# Minibinder mutations against a bacterial (2Fe-2S) ferredoxin

The target was a bacterial (2Fe-2S) ferredoxin.

Target sequence: MKILVTDFDNVVHEVPAEADWPIMEAIRGAGLPIKAECGGCCLCATCHVYVDESWAGRVQAMEDEEEMMLGEAPEVRPGSRLSCQIRMTPELDGLMLSLAPVY

Starting binder sequence: GLSEKEIRRLVMKAFRLFERLHKKFMAMIRHLEREAATGSGRQAREDRAFIRHLRGIHPRLLGRSIRRLRKKSPKAARMFIELVEENGLNN

Computed backbone of the complex, before any changes:
């Protein structure tokens, strides 16, 4: 399974992702610049990404903890998510997202 | 506006969420403090920097919770602040 990650230079990377793995870990494992300071505990916003509009309805719903912590990220948009809070599933094979600003 | 029952529901939902986040922050800080005590100099410095970062986030979360509640009801925001103070969660 894989995801498509657009980096800050608008280059699209095909990133391998295993089932049940947080999307953040897939991005970090591919060597892309994702800070992820809290290691996925939802205590920071440094795993901020933009989920492509065509995929918004297919990713897991944002829970209250994520929504609260997302307020720590700059440039929040409708597609903003904390990538540590999205788990890879077969239904997300081909998921399109881009890296987003962090502090 | 909102009825008294609705206000209490909003306040308790916000309080439980904030309390849960506060506990996670304190657990992570305690973990990092233990790691810093047993780690290398570089690792210990990085852990202490992250602890300072986490402690900076806490007041911002409190402020955001208050503002979200105030937008719906100034009374809800006041009740939330009182609960946070009574339970020692504003540090």
């Amino acid at each position: 399974m894989k995801i498509l990650v657009t980096d800050f230079d608008n280059v699209v990377h095909e990133v391998p992702a295993e089932a049940d793995w947080p999307i953040m870990e897939a991005i970090r494992g591919a060597g892309l610049p994702i800070k992820a300071e809290c290691g996925g505990c939802c205590l920071c916003a440094t795993c901020h990404v933009y989920v492509d509009e065509s995929w918004a309805g297919r990713v897991q719903a944002m829970e209250d903890e994520e929504e609260m912590m997302l307020g720590e990220a700059p440039e929040v948009r409708p597609g903003s998510r904390l990538s540590c809070q999205i788990r890879m599933t077969p239904e997300l094979d081909g998921l399109m997202l881009s890296l987003a600003p962090v502090y | 506006g909102l009825s008294e029952k609705e206000i209490r529901r909003l306040v308790m939902k916000a309080f439980r969420l904030f309390e849960r986040l506060h506990k996670k922050f304190m657990a992570m800080i305690r973990h990092l403090e233990r790691e810093a005590a047993t780690g290398s100099g570089r690792q210990a410095r990085e852990d202490r920097a992250f602890i300072r970062h986490l402690r900076g986030i806490h007041p911002r979360l409190l402020g955001r919770s208050i503002r979200r509640l105030r937008k719906k009801s100034p009374k809800a925001a006041r009740m939330f602040i009182e609960l946070v103070e009574e339970n020692g969660l504003n540090n």

All structures and changes in binding described here were predicted by computation, and none was measured.

1. The first candidate changed Leu61 to Gln and Arg68 to Lys, both on binder helix 2. Leu61 had packed against target Met68 and Met69, and Arg68 against target Met68. For this variant, predicted binding deteriorated, and the starting sequence remained the working design. The complex could not be modelled with confidence. A polar amide may have suited the two methionines less well than leucine, although the mutations were not tested separately.

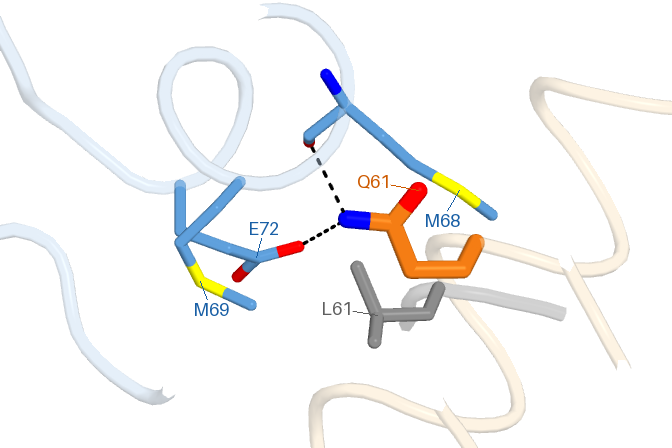
Binder Leu61 to Gln, with the old side chain in gray, the new one in orange, and target Met68, Met69 and Glu72 in blue. Dashes in these pictures mark polar contacts in a single prediction; the text follows the consensus of the predictions, so the two can differ.

2. Phe50 to Met replaced a ring on binder helix 2 that had rested on target Glu37 and Cys38. There was reason to expect binding to be neither stronger nor weaker, and the mutation was not kept. Met50 still lay against Glu37 but no longer against Cys38, which suggested that the ring's contact with the cysteine contributed little.

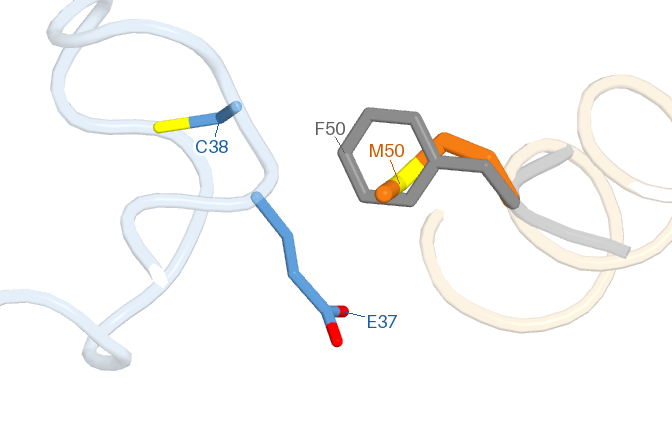
Binder Phe50 to Met, beside target Glu37 and Cys38.

3. This candidate combined Lys24 to Tyr on binder helix 1 with Arg64 to Gln on helix 2. Lys24 had formed a salt bridge with target Glu65, hydrogen-bonded to the Cys41 backbone and touched Leu43. Arg64 had paired with target Glu72 and lain against Met68 and Gly71, hydrogen-bonding to both backbones. Compared with the working design, predicted binding was far weaker. No reliable bound structure emerged. Removing two positive charges from an acidic surface was a plausible cause, but the share of each was unknown.

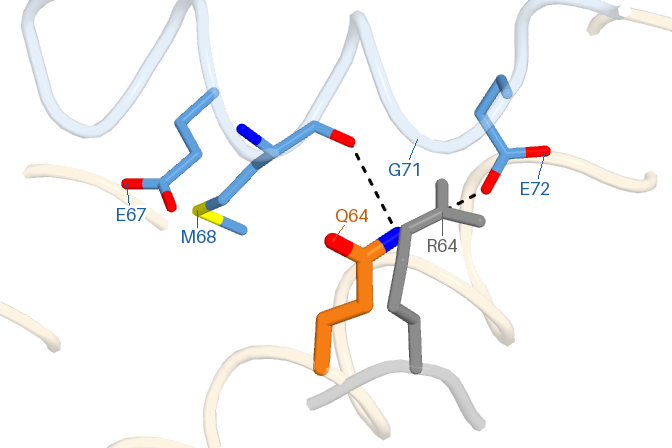
Binder Arg64 to Gln, with target Glu67, Met68, Gly71 and Glu72.

4. Leu17 to Tyr and Arg64 to Trp placed an aromatic ring on each of the binder's first two helices. Leu17 had sat against target Asp64, Glu65 and Met68, while Arg64 had engaged target Met68, Gly71 and Glu72. When both mutations were made, computed binding went down sharply. The binder's position on the target was left uncertain. One or both rings may have been too bulky to fit against the target helix.

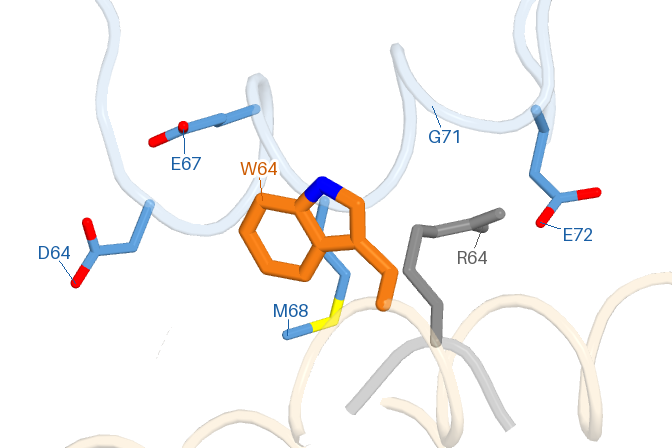
Binder Arg64 to Trp, with target Asp64, Glu67, Met68, Gly71 and Glu72.

5. Leu17 to Asn and Leu21 to His altered neighbouring turns of binder helix 1. Both leucines had touched target Glu65 and Met68, and Leu17 had also reached target Asp64. Against the working design, the pair was predicted to leave a poorer binder. There was no dependable model from which to read new contacts, but the more polar side chains probably covered target Met68 less well than the leucines had.

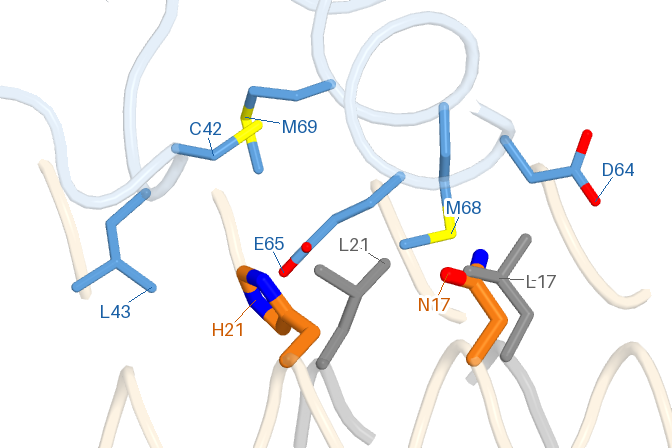
Binder Leu17 to Asn and Leu21 to His, with target residues including Asp64, Glu65, Met68 and Met69.

6. Phe25 to Met, on binder helix 1, came with Arg64 to Val. Phe25 had packed against target Leu43 and Met69, and Arg64 had supplied its backbone hydrogen bonds and its salt bridge to target Glu72. For this variant, modelled binding persisted about unchanged, and neither mutation was kept. Met25 only grazed Leu43 and Met69, and Val64 scarcely reached target Met68. Elsewhere, binder His53 gained a hydrogen bond to target Tyr103, binder Leu54 met target Leu43, and binder Ile57 replaced Leu61 against target Met69. These gains may have offset the losses, and Arg64 appeared dispensable in this combination.

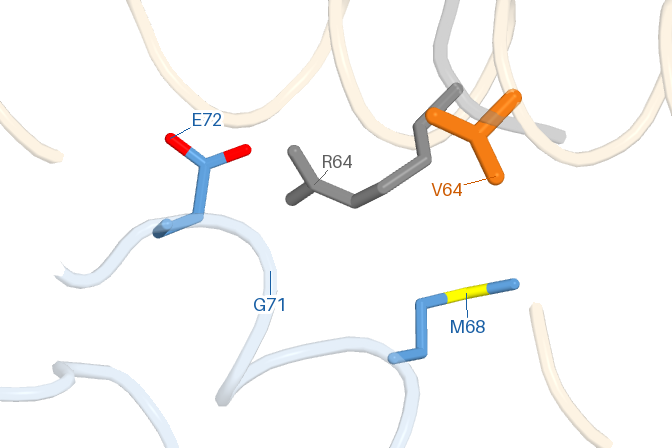
Binder Arg64 to Val, near target Met68, Gly71 and Glu72.

7. Phe50 to Leu and His53 to Lys changed the part of binder helix 2 that faced a target loop. Phe50 had rested on target Glu37 and Cys38, whereas His53 had only brushed Glu37. Relative to the working design, predicted binding was stronger, and both mutations were carried forward. Leu50 hardly touched Glu37, but Lys53 lay along it and formed a salt bridge. That charge pair probably outweighed the lost ring contacts and the nearby positive charge of target Lys35, though neither mutation was tested alone.

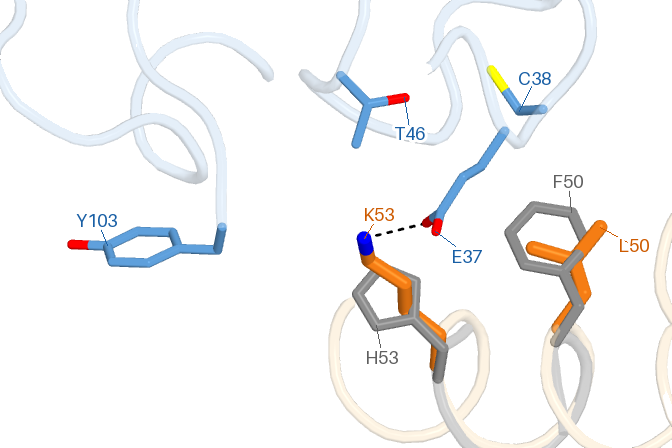
Binder Phe50 to Leu and His53 to Lys, with target Glu37, Cys38, Thr46 and Tyr103.

8. The next candidate changed Leu50 to Glu and Leu61 to Phe in the binder. Leu50 had made only glancing contact with target Glu37, and Leu61 had sat on target Met68 and Met69. There was reason to expect much weaker binding than with the working design. The binder could not be placed confidently. Glu50 may have been repelled by Glu37, the phenylalanine may have crowded the methionines, or both.

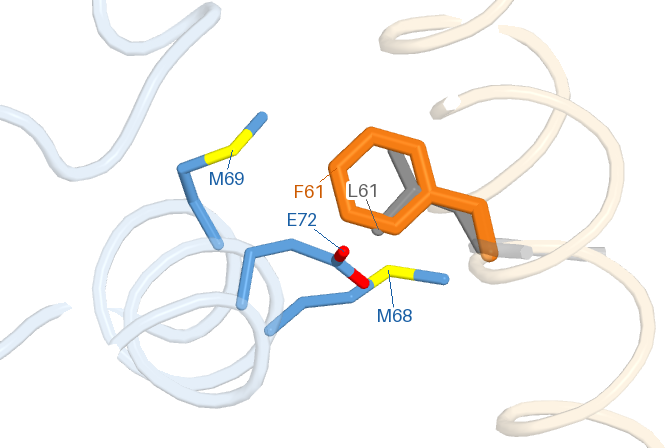
Binder Leu61 to Phe, beside target Met68, Met69 and Glu72.

9. Lys24 to Arg was paired with Lys72 to Ala. Binder Lys24 had contacted target Cys41, Leu43 and Glu65, while binder Lys72, on helix 2, had no lasting contact with the target. With these mutations made, predicted binding went down steeply. Arg24 kept the same kinds of contact as the lysine, and Ala72 stayed off the target. However, binder Arg64 and Arg68 both stopped packing against target Met68, and Arg64 lost its hydrogen bond to target Gly71. The larger arginine may have shifted how the binder sat, although an effect of Ala72 could not be excluded.

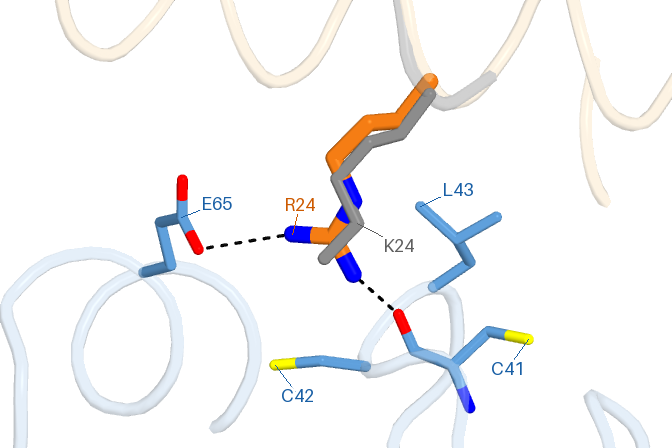
Binder Lys24 to Arg, with target Cys41, Cys42, Leu43 and Glu65.

10. Gly56 to Ala added a methyl group on binder helix 2, where the glycine had made no consistent target contact. Against the working design, the mutation was predicted to leave an essentially unchanged binder, and it was not adopted. Ala56 did not engage the target either. Alanine generally favors a helix more than glycine does, but no benefit showed here.

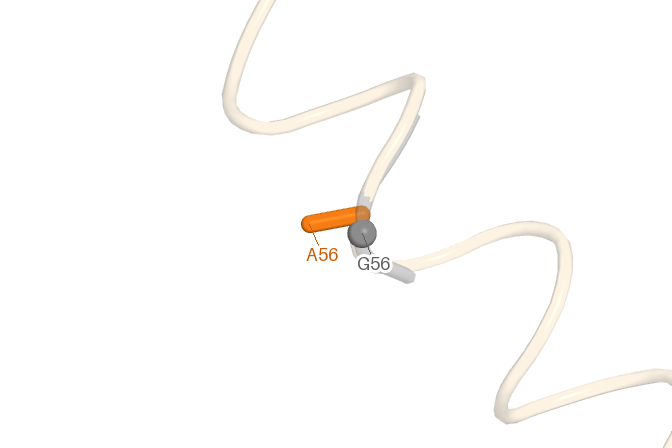
Binder Gly56 to Ala, with no target residue close enough to be drawn.

11. Leu21 to Ile and Lys24 to Trp were made together on binder helix 1. Leu21 had lain against target Glu65 and Met68, and Lys24 had linked target Glu65 with the loop bearing Cys41 and Leu43. For this variant, computed binding deteriorated greatly. No trustworthy arrangement of the two proteins was found. Tryptophan could not have kept the salt bridge, and branching near the backbone may have made isoleucine a poorer fit. Like the tyrosine and arginine candidates, this one hinted that position 24 needed lysine, though each carried a second mutation.

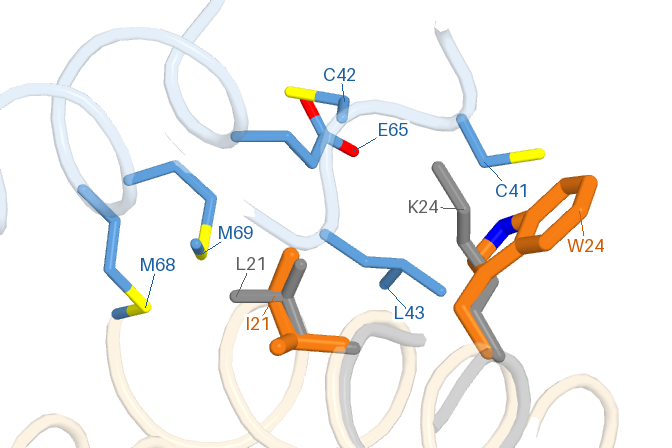
Binder Leu21 to Ile and Lys24 to Trp, with target residues including Cys41, Leu43, Glu65 and Met68.

12. Leu61 to Val shortened the side chain on binder helix 2 that had packed against target Met68 and Met69. Set beside the working design, this candidate had stronger predicted binding, and Val61 was carried forward. The valine kept both methionine contacts, and binder Leu21 now reached target Met69 as well. A smaller hydrophobic residue probably let the surfaces settle together, a reading consistent with the poorer candidates that held polar glutamine or bulky phenylalanine here.

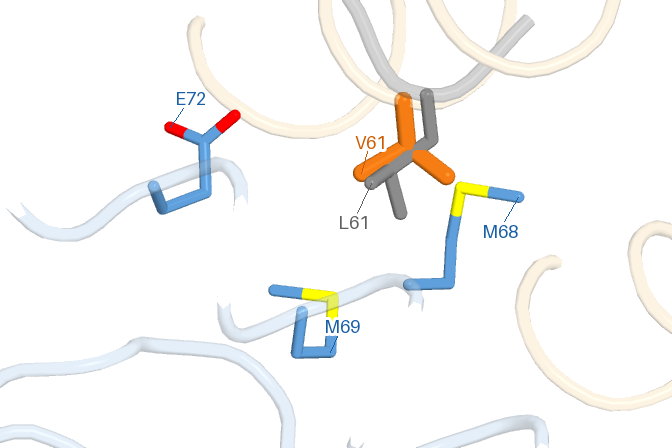
Binder Leu61 to Val, beside target Met68, Met69 and Glu72.

13. This candidate joined Phe25 to Met with Arg60 to Lys. Binder Phe25 had covered target Leu43 and Met69, and Arg60, on helix 2, had lain against target Glu72 in a salt bridge. There was reason to expect the pair to make binding far weaker. Met25 only skimmed Leu43, and Lys60 barely reached Glu72, without the salt bridge. Binder Val61 gained contact with Glu72, but binder Leu21 came off target Glu65, and binder Arg64 and Arg68 lost their packing against target Met68. Because Met25 had been tolerated in candidate 6, Lys60 was a likely contributor, though the surrounding sequence differed.

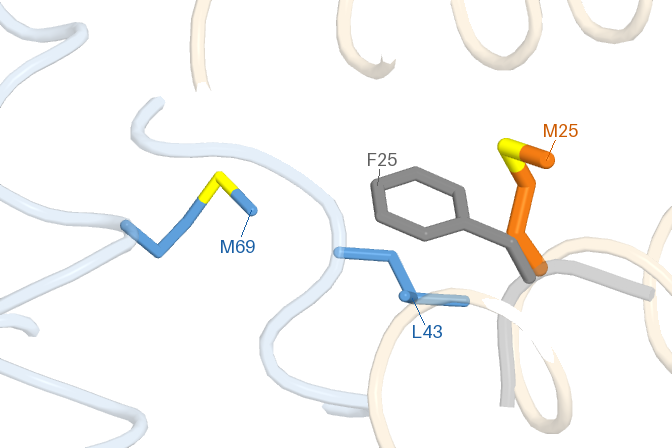
Binder Phe25 to Met, near target Leu43 and Met69.

14. Lys53 to His restored the binder's original residue, alongside Pro74 to Lys on helix 3. Lys53 had packed against target Glu37 and paired with its charge, while Pro74 had no regular target contact. When both were changed, modelled binding went down. His53 touched Glu37 only lightly, and Lys74 found no partner on the target. Histidine is shorter than lysine and mostly uncharged at neutral pH, so the lost salt bridge was the likeliest explanation.

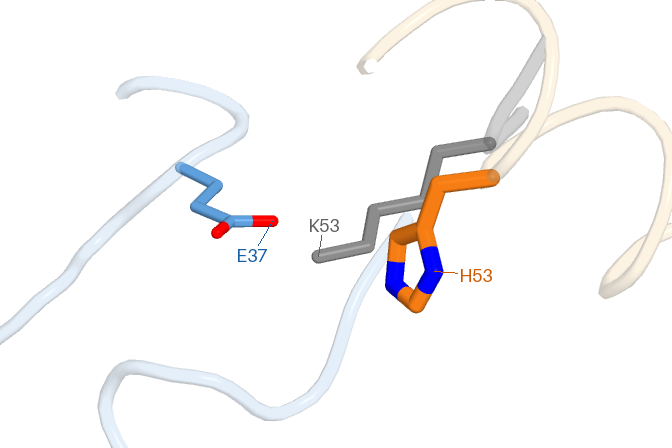
Binder Lys53 to His, beside target Glu37.

15. Lys53 to His was next combined with Glu33 to Gln on binder helix 1. Glu33 had made no persistent target contact, and Lys53 had held its salt bridge to target Glu37. Against the working design, these mutations were predicted to leave a poorer binder. His53 just grazed target Glu37 and Cys44, and Gln33 remained out of contact. A similar loss with two different accompanying mutations strengthened the inference that Lys53 mattered.

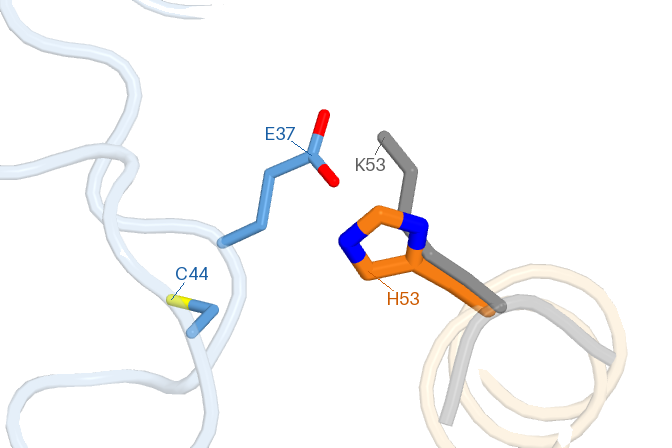
Binder Lys53 to His, with target Glu37 and Cys44.

16. Pro59 to Glu, on binder helix 2, was made with Asn87 to His, on helix 3. Neither original residue had been in steady contact with the target. For this variant, predicted binding improved, and both mutations entered the working design. Neither new residue engaged the target, and binder Lys53 lost its packing against target Glu37 while keeping the salt bridge, so the contacts did not explain the gain. Removing a proline may have steadied helix 2, but that effect was not separated from the effect of His87.

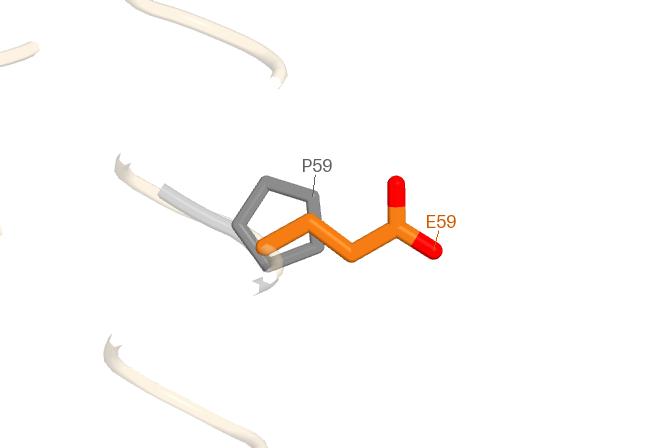
Binder Pro59 to Glu, with no target residue near enough to be shown.

Candidate 16 was the best design overall, with a confidently modelled interface and far better predicted binding than the start. It carried Phe50 to Leu, His53 to Lys, Pro59 to Glu, Leu61 to Val and Asn87 to His.

Final binder sequence: GLSEKEIRRLVMKAFRLFERLHKKFMAMIRHLEREAATGSGRQAREDRALIRKLRGIHERVLGRSIRRLRKKSPKAARMFIELVEEHGLNN

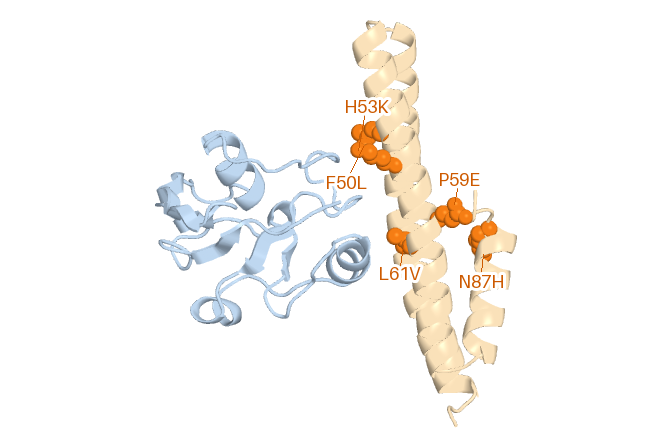
The whole final complex, with the target in pale blue, the binder in pale orange and the side chains that differ from the start as orange spheres.

The predictions favored a binder that laid hydrophobic side chains from two helices over target Leu43, Met68 and Met69. Binder Leu17, Leu21, Phe25, Met28 and Val61 filled this role, with Ile57 resting against target Cys44 and Glu72. The clearest single preference was for valine over leucine at position 61.

Around that patch, the predictions favored positive side chains facing the target's glutamates. Binder Arg20 and Lys24 paired with target Glu65, Lys53 with target Glu37, Arg60 and Arg64 with target Glu72, and Arg68 with target Glu67. Lysine at 24 and 53 and arginine at 60 looked worth keeping, whereas position 50 did not need a ring and position 64 tolerated valine in one combination.

The predictions disfavored candidates with polar residues at binder positions 17, 21 or 61, aromatic rings at 17, 24, 61 or 64, or an acid at 50 facing target Glu37. Even exchanges between lysine and arginine at 24, 60 and 68 appeared only in candidates with weaker predicted binding. All of these cautions came from paired mutations, so they applied less firmly to any one position.